Client: The target is a carbonic anhydrase from an Acetobacteraceae bacterium: MTKKSDASLVRLLKGVEKFGKEVYPHEEDLFRKLANAQSPHTLFITCGDSRVDPNLITQSSPGELFIIRNVGNIVPQVDVKDPNITAALHYAVEVMKVKNIIICGHSNCGAMKALEQFDETGKWPASDLADWLKYAEAALEKVKKTSFEKSEHVCCNLTEANVRLQISHLKTYSFIQEAKKKRNINIKGWYYNIGTGTVSVVQDSDTPPLLASEELALLKKRRN

The starting design is an 88-residue minibinder: GMSDEEKYELLLESVDFFAELVRDFGIKIDEKQLEKLRERAKEDPALREFLFRVKVYYEEYKKGNEYYKRYFEKFKKNVPYFFDVFLR

Folding the sequences together gives this model.
């Protein structure tokens, strides 16, 4: 029993050994520059789901992304006064001066499934998880008012609605609005489909998300 | 899930559907471009996903769903730029 639970810890420690021995030396110049400073260009807010790796899906290196992870990629409104999210947002935007804020939801999200289950059964348990998920509840109400056909290869309606909701919550922070005005920072919602390996960009208007390739084409057009 | 043969058949149907759709919007797509789409779709998961989405979205668009109508308003204006990205 203890040997089996130790197996995953042993695997983790062996990975640490491999990093120091085989990976770090090949990235030595990068880590030497990072030893005393960071200058991330992007605040990346996503779920704690083990299948979501921000650096992997964006092909970013250490130092590029300032990452916030929580259950359901949730940003409570400013009036909630959540000190964890507020401090992280302030540090990324005002101290680190990030140029982009991404809120990235994902397919097969356990938090969104739990939200649906609580609403469907009428059993909102008195639990920390349920209390946390209430900050996503309005997204479910939006989905119930609109009926969209879903497919495994298209964005989950609730996940998309939640990303839009959390962006609206993000915009309740005055220092976010000031950064948008003064520095024209980008604030975007993304959807990562684990099953297809695709990232989609949630649009400002209520329309289906665009694939990353579609969004890239539009950005290239605007540079003219 | 689907077999490899079923996936390829769906892919070919999606390319053919895409060609008809683009032509219905008055946008010219020739056989060389179609053949390139077929070849690239075999190797590019993002292109396969794009083709599949366009088909699914258009079926909803035909039913009068405003959510999907707004997608096609943007789509019609930008098809050449999407070709540029996917056929490169």
């Amino acid at each position: 029993m203890t040997k089996k639970s130790d197996a995953s810890l042993v695997r983790l420690l062996k990975g640490v050994e491999k990093f120091g021995k085989e990976v770090y030396p090949h990235e030595e110049d990068l880590f030497r520059k990072l030893a005393n400073a960071q200058s991330p260009h992007t605040l990346f807010i996503t779920c704690g789901d083990s299948r979501v790796d921000p650096n992997l899906i964006t092909q970013s290196s250490p130092g590029e992304l300032f990452i916030i992870r929580n259950v359901g990629n949730i940003v409570p409104q400013v009036d909630v006064k959540d000190p964890n999210i507020t401090a992280a947002l302030h540090y990324a935007v005002e101290v680190m001066k990030v140029k982009n804020i991404i809120i990235c939801g994902h397919s097969n999200c356990g938090a969104m499934k739990a939200l649906e289950q609580f609403d469907e059964t009428g059993k909102w348990p008195a639990s920390d998880l349920a209390d946390w998920l209430k900050y996503a509840e309005a997204a479910l109400e939006k989905v119930k008012k609109t009926s969209f056909e879903k497919s495994e290869h298209v964005c989950c309606n609730l996940t998309e609605a939640n990303v839009r909701l959390q962006i609206s919550h993000l915009k309740t922070y005055s220092f976010i609005q000031e950064a948008k005005k003064k520095r024209n920072i980008n604030i975007k919602g993304w959807y990562y489909n684990i099953g297809t390996g695709t990232v989609s960009v949630v649009q400002d208007s209520d329309t289906p998300p665009l694939l990353a390739s579609e969004e890239l084409a539009l950005l290239k057009k605007r540079r003219n | 899930g689907m077999s490899d043969e079923e996936k390829y058949e769906l892919l070919l149907e999606s390319v053919d559907f895409f060609a008809e759709l683009v032509r219905d919007f008055g946008i010219k797509i020739d056989e060389k471009q179609l053949e390139k789409l077929r070849e690239r779709a075999k190797e590019d998961p993002a292109l396969r996903e794009f083709l599949f989405r366009v088909k699914v979205y258009y079926e909803e668009y035909k039913k009068g769903n405003e959510y999907y109508k707004r997608y096609f308003e943007k789509f019609k204006k930008n098809v050449p730029y999407f070709f540029d990205v996917f056929l490169r």

How does it sit?

Consultant: Its third and fourth helices lie across the target's C-terminal region, around Pro208, Leu211 and the helix carrying Ser213 to Lys221, and also reach the His153 loop. Every structure and outcome here is computed, with no experiment behind it.

Client: The first trial is R70K, in the binder's fourth helix. Arg70 touches the target's Thr207 and forms a salt bridge and backbone hydrogen bond with Asp206. What happens?

Consultant: The swap is predicted to be beneficial and becomes the current lead. Lys70 keeps only the Thr207 contact. The salt bridge seems dispensable, though the contacts don't explain the gain.

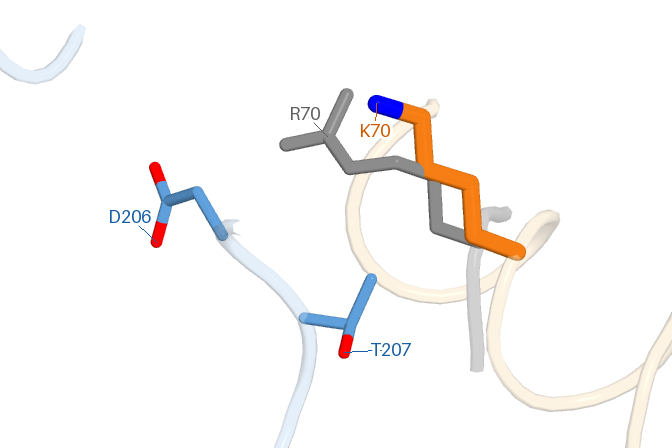
R70K beside the target's Asp206 and Thr207, with the old side chain gray, the new one orange and target residues blue. Here and below, any dashes link polar atoms that lie close in one sampled model; the discussion ignores those that don't recur across predictions.

Client: What about F82Y? In the same helix, Phe82 rests against the target's Glu214, Ala217 and Leu218.

Consultant: A predicted gain, so it is carried forward. Tyr82 still covers Glu214 and Ala217. Its hydroxyl may suit this partly polar surface, but no new hydrogen bond appears.

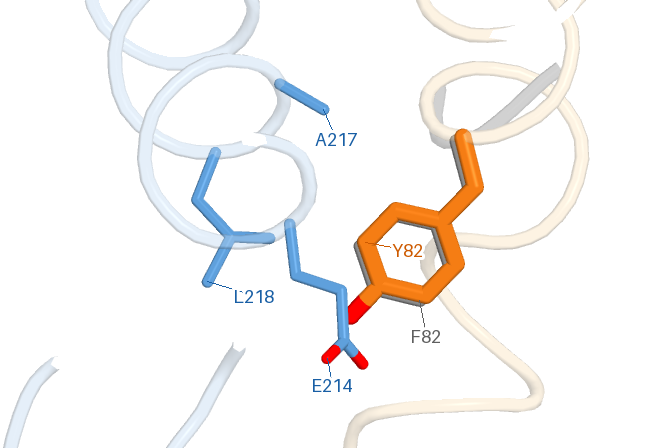
F82Y with the target's Glu214, Ala217 and Leu218.

Client: Next come A46Q, V85H and R88E together. Ala46, in helix three, grazes the target's Thr198, Leu211 and Ser213. Val85, in helix four, meets Ser213 and Ala217, and the terminal Arg88 lies near Lys220.

Consultant: The combination is predicted to stabilize the complex, and all three swaps enter the current lead. Gln46 lies against Thr198 and hydrogen-bonds to Ser213. His85 adds Leu216 and a hydrogen bond to Lys220, while Glu88 removes a positive charge near that lysine. The binder's Glu49 and Arg53 also gain hydrogen bonds to His153. Better polar matching may be the reason, but no single swap can take the credit.

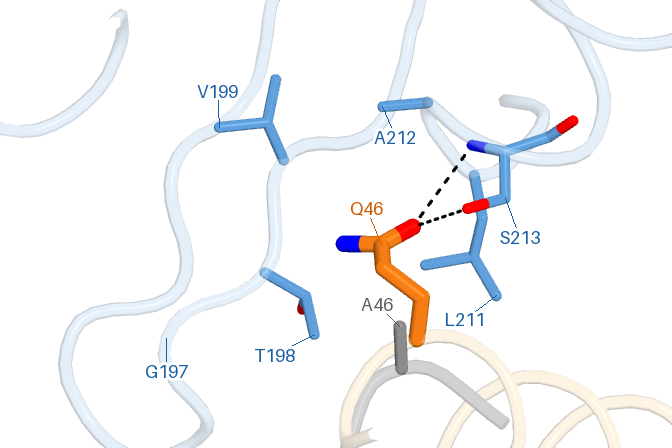
A46Q with the target's Thr198, Leu211 and Ser213.

Client: And I29L? Ile29 sits in a binder loop, with no lasting target contact.

Consultant: It is predicted to be neutral, and the current lead stays. Leu29 is also off the interface, which probably explains the indifference.

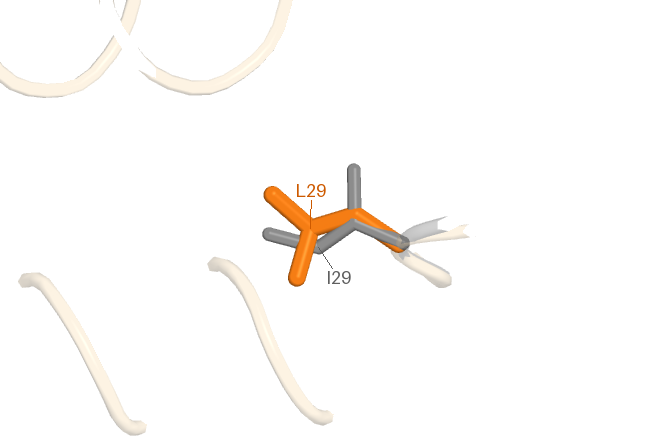
I29L, with no target residue near enough to show.

Client: How does L51F fare? Leu51 is in helix three, without a steady target contact.

Consultant: The swap is predicted to be harmless, but brings no gain. Phe51 doesn't engage the target either. The binder's Glu49 loses touch with His153, at no evident cost.

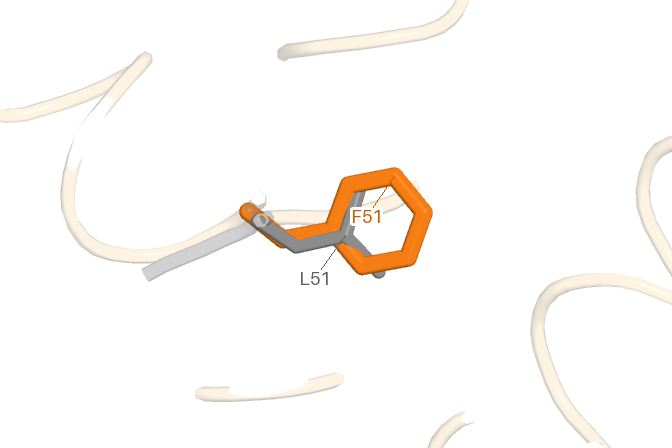
L51F, with no target residue in range.

Client: Now E49K, in helix three. Glu49 hydrogen-bonds to the target's His153 and lies against Thr198 and Leu211.

Consultant: This variant is expected to be a weaker binder, so it is dropped. The pose shifts, and Lys49 keeps Thr198 but trades His153 and Leu211 for the backbone of Thr196. A long, positive side chain may fit poorly here.

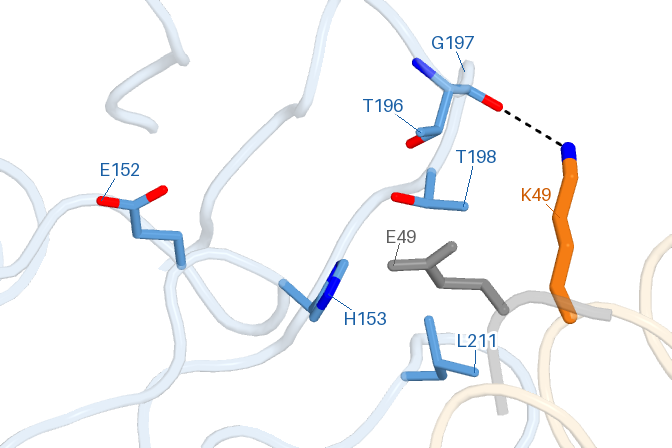
E49K with the target's His153, Thr196, Thr198 and Leu211.

Client: What of E49D, Y81D and H85I together? Glu49 has those same contacts. In helix four, Tyr81 leans on the target's Lys221, and His85 touches Ser213, Leu216 and Ala217 while hydrogen-bonding to Lys220.

Consultant: A large predicted loss, and none is kept. Asp49 hydrogen-bonds to Thr198 but misses His153. Ile85 packs in place without the Lys220 hydrogen bond, and Asp81 gains a salt bridge to Lys221. The lost polar contacts may outweigh that bridge, but the effects can't be separated.

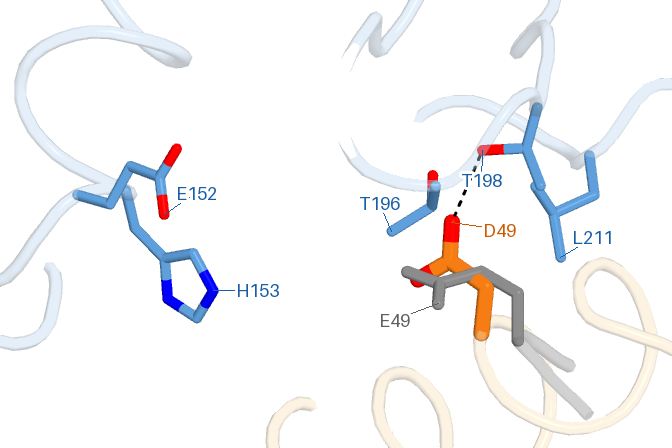
E49D with the target's His153, Thr198 and Leu211.

Client: And Y81A alone, where the tyrosine touches only the target's Lys221?

Consultant: That is predicted to be neutral, leaving the current lead in place. Ala81 still reaches Lys221, so the ring apparently contributes little.

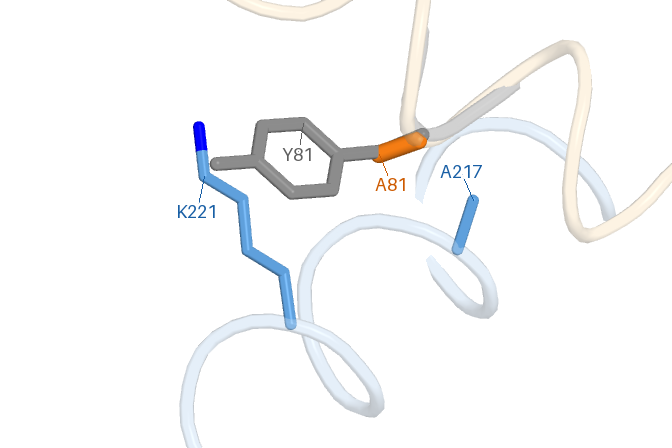
Y81A with the target's Ala217 and Lys221.

Client: How about E49L, replacing the glutamate that meets the target's His153, Thr198 and Leu211?

Consultant: It is predicted to be deleterious, so Glu49 stays. Leu49 keeps Thr198 and Leu211 but loses His153, and the binder's Gln46 loses some of its contacts. Hydrophobic packing alone seems unable to replace the glutamate.

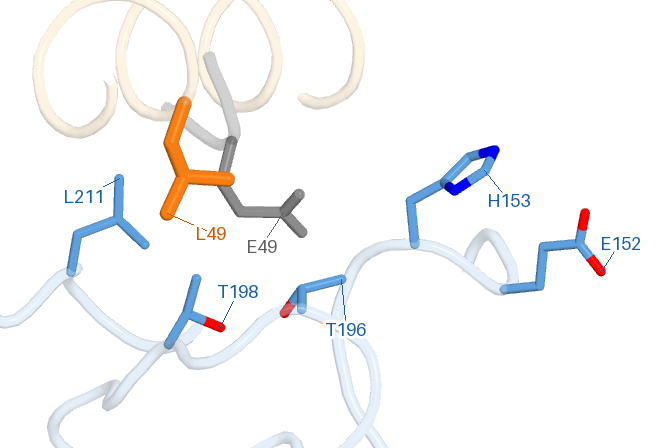
E49L with the target's His153, Thr198 and Leu211.

Client: What does E43N do? Glu43, in the binder's second helix, has no persistent target contact.

Consultant: No real change is predicted, and it isn't adopted. Asn43 also stays clear of the target. The binder's Glu49 again lets go of His153 without penalty, so that bond can't fully explain the glutamate's value.

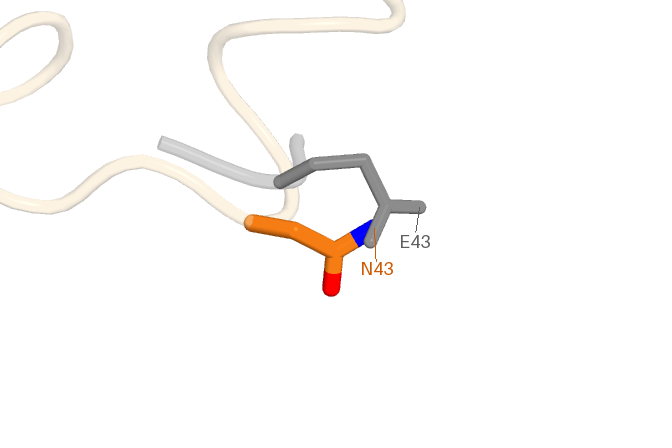
E43N, with no target residue close by.

Client: Then Q46R. Gln46 lies against the target's Thr198 and hydrogen-bonds to both the side chain and backbone of Ser213.

Consultant: The prediction is neutral, and the current lead stands. Arg46 merely brushes Leu211 and Ser213, suggesting the glutamine's hydrogen bonds are not essential.

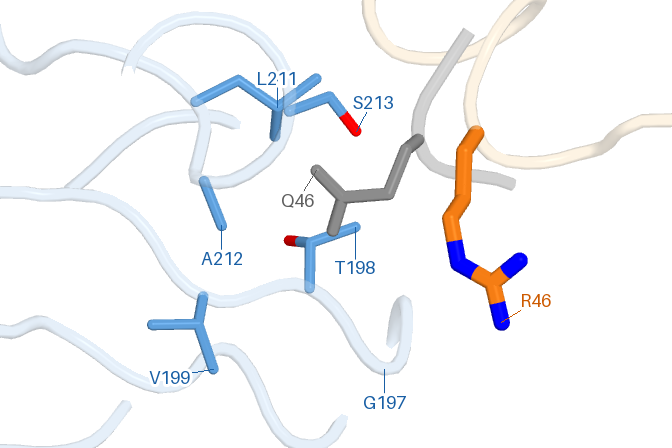
Q46R with the target's Thr198, Leu211 and Ser213.

Client: What about Y71F, in helix four? Tyr71 covers the target's Pro208 and Leu210 and hydrogen-bonds to Glu214.

Consultant: It is predicted to be harmless, though no better, so Tyr71 remains. Phe71 keeps the packing and loses the hydrogen bond. The ring probably matters more than the hydroxyl.

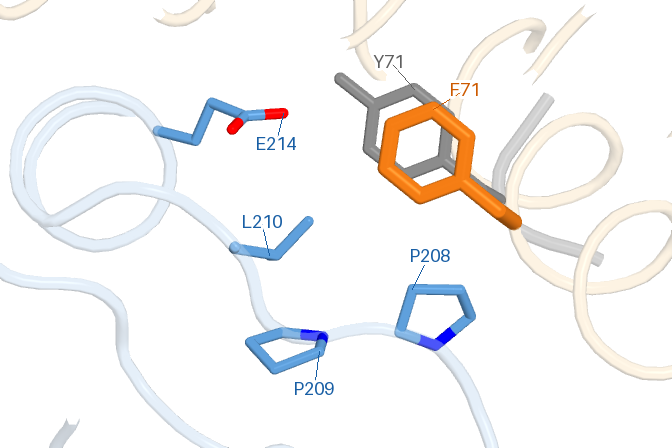
Y71F with the target's Pro208, Leu210 and Glu214.

Client: And E49R, at the position contacting the target's His153, Thr198 and Leu211?

Consultant: This is predicted to be very harmful and is set aside. Like lysine, Arg49 turns toward Thr196 and leaves His153 and Leu211. Since leucine also lost ground, positive charge can't be the whole story. The site may need glutamate's combination of reach and negative charge.

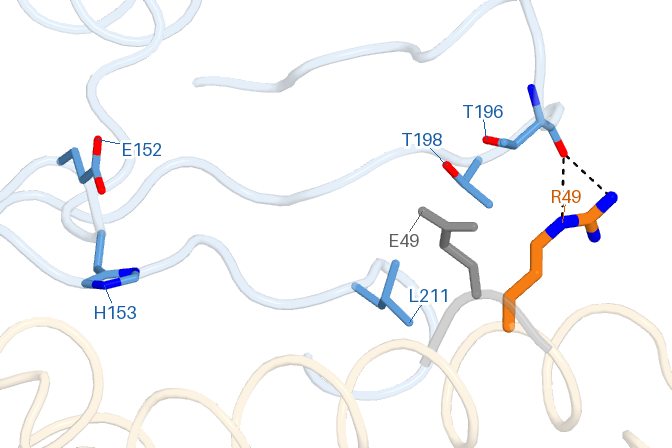
E49R with the target's His153, Thr196, Thr198 and Leu211.

Client: How does R53P do? Arg53, in helix three, hydrogen-bonds to the target's Ser200 and the backbone of His153, and touches Leu211.

Consultant: It is predicted to destabilize the complex severely, so Arg53 stays. No reliable binding arrangement emerges. Proline cannot make those hydrogen bonds and probably distorts the helix, and either could be responsible.

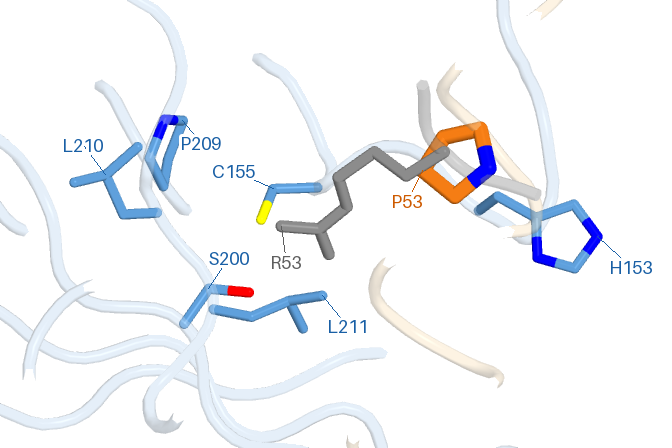
R53P laid onto the earlier design's pose, with the target's His153, Ser200 and Leu211.

Client: And Q46D, replacing the glutamine that meets the target's Thr198 and Ser213?

Consultant: Neither a gain nor a loss is predicted, so Gln46 remains. Asp46 keeps a hydrogen bond to Ser213 but leaves Thr198. With either charge tolerated, this position looks permissive.

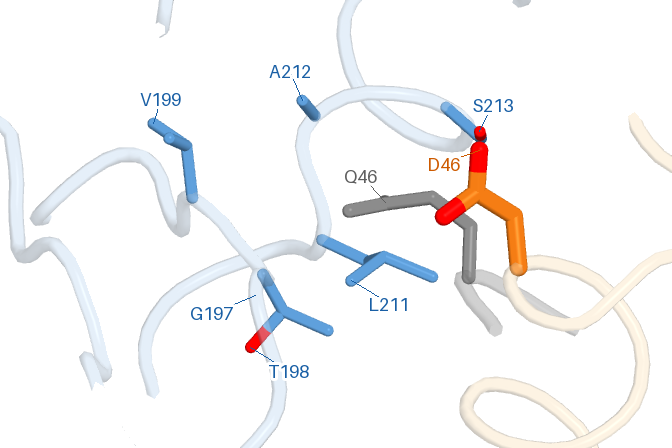
Q46D with the target's Thr198, Leu211 and Ser213.

Client: Which design is best overall?

Consultant: The one carrying A46Q, R70K, F82Y, V85H and R88E. It is expected to be a much stronger binder than the start, and its interface is modelled with confidence: GMSDEEKYELLLESVDFFAELVRDFGIKIDEKQLEKLRERAKEDPQLREFLFRVKVYYEEYKKGNEYYKKYFEKFKKNVPYYFDHFLE

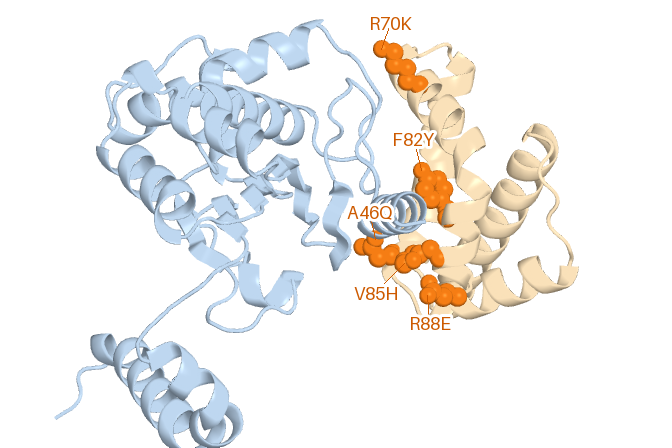
The whole final complex, with the target pale blue, the binder pale orange and side chains that differ from the start as orange spheres.

Client: So what does this target want from a binder?

Consultant: The predictions favor two helices combining aromatic packing with polar contacts. On helix three, they favor Glu49 beside the target's His153, Thr198 and Leu211, and Arg53 reaching Ser200, although only proline was tried there. On helix four, they favor lysine over arginine at 70 and tyrosine over phenylalanine at 82, while either ring serves at 71. Gln46, His85 and Glu88, facing the target's Ser213 and Lys220, are favored as a set.

The binder's Phe50, Tyr57, Tyr67 and Tyr68 also supply packing around the target's Leu211 and Pro208, but were never varied. Positions 46 and 81 tolerate some change, as do 29, 43 and 51 off the interface. The predictions argue against lysine, arginine or leucine at 49, proline at 53, and the combination of Asp49, Asp81 and Ile85.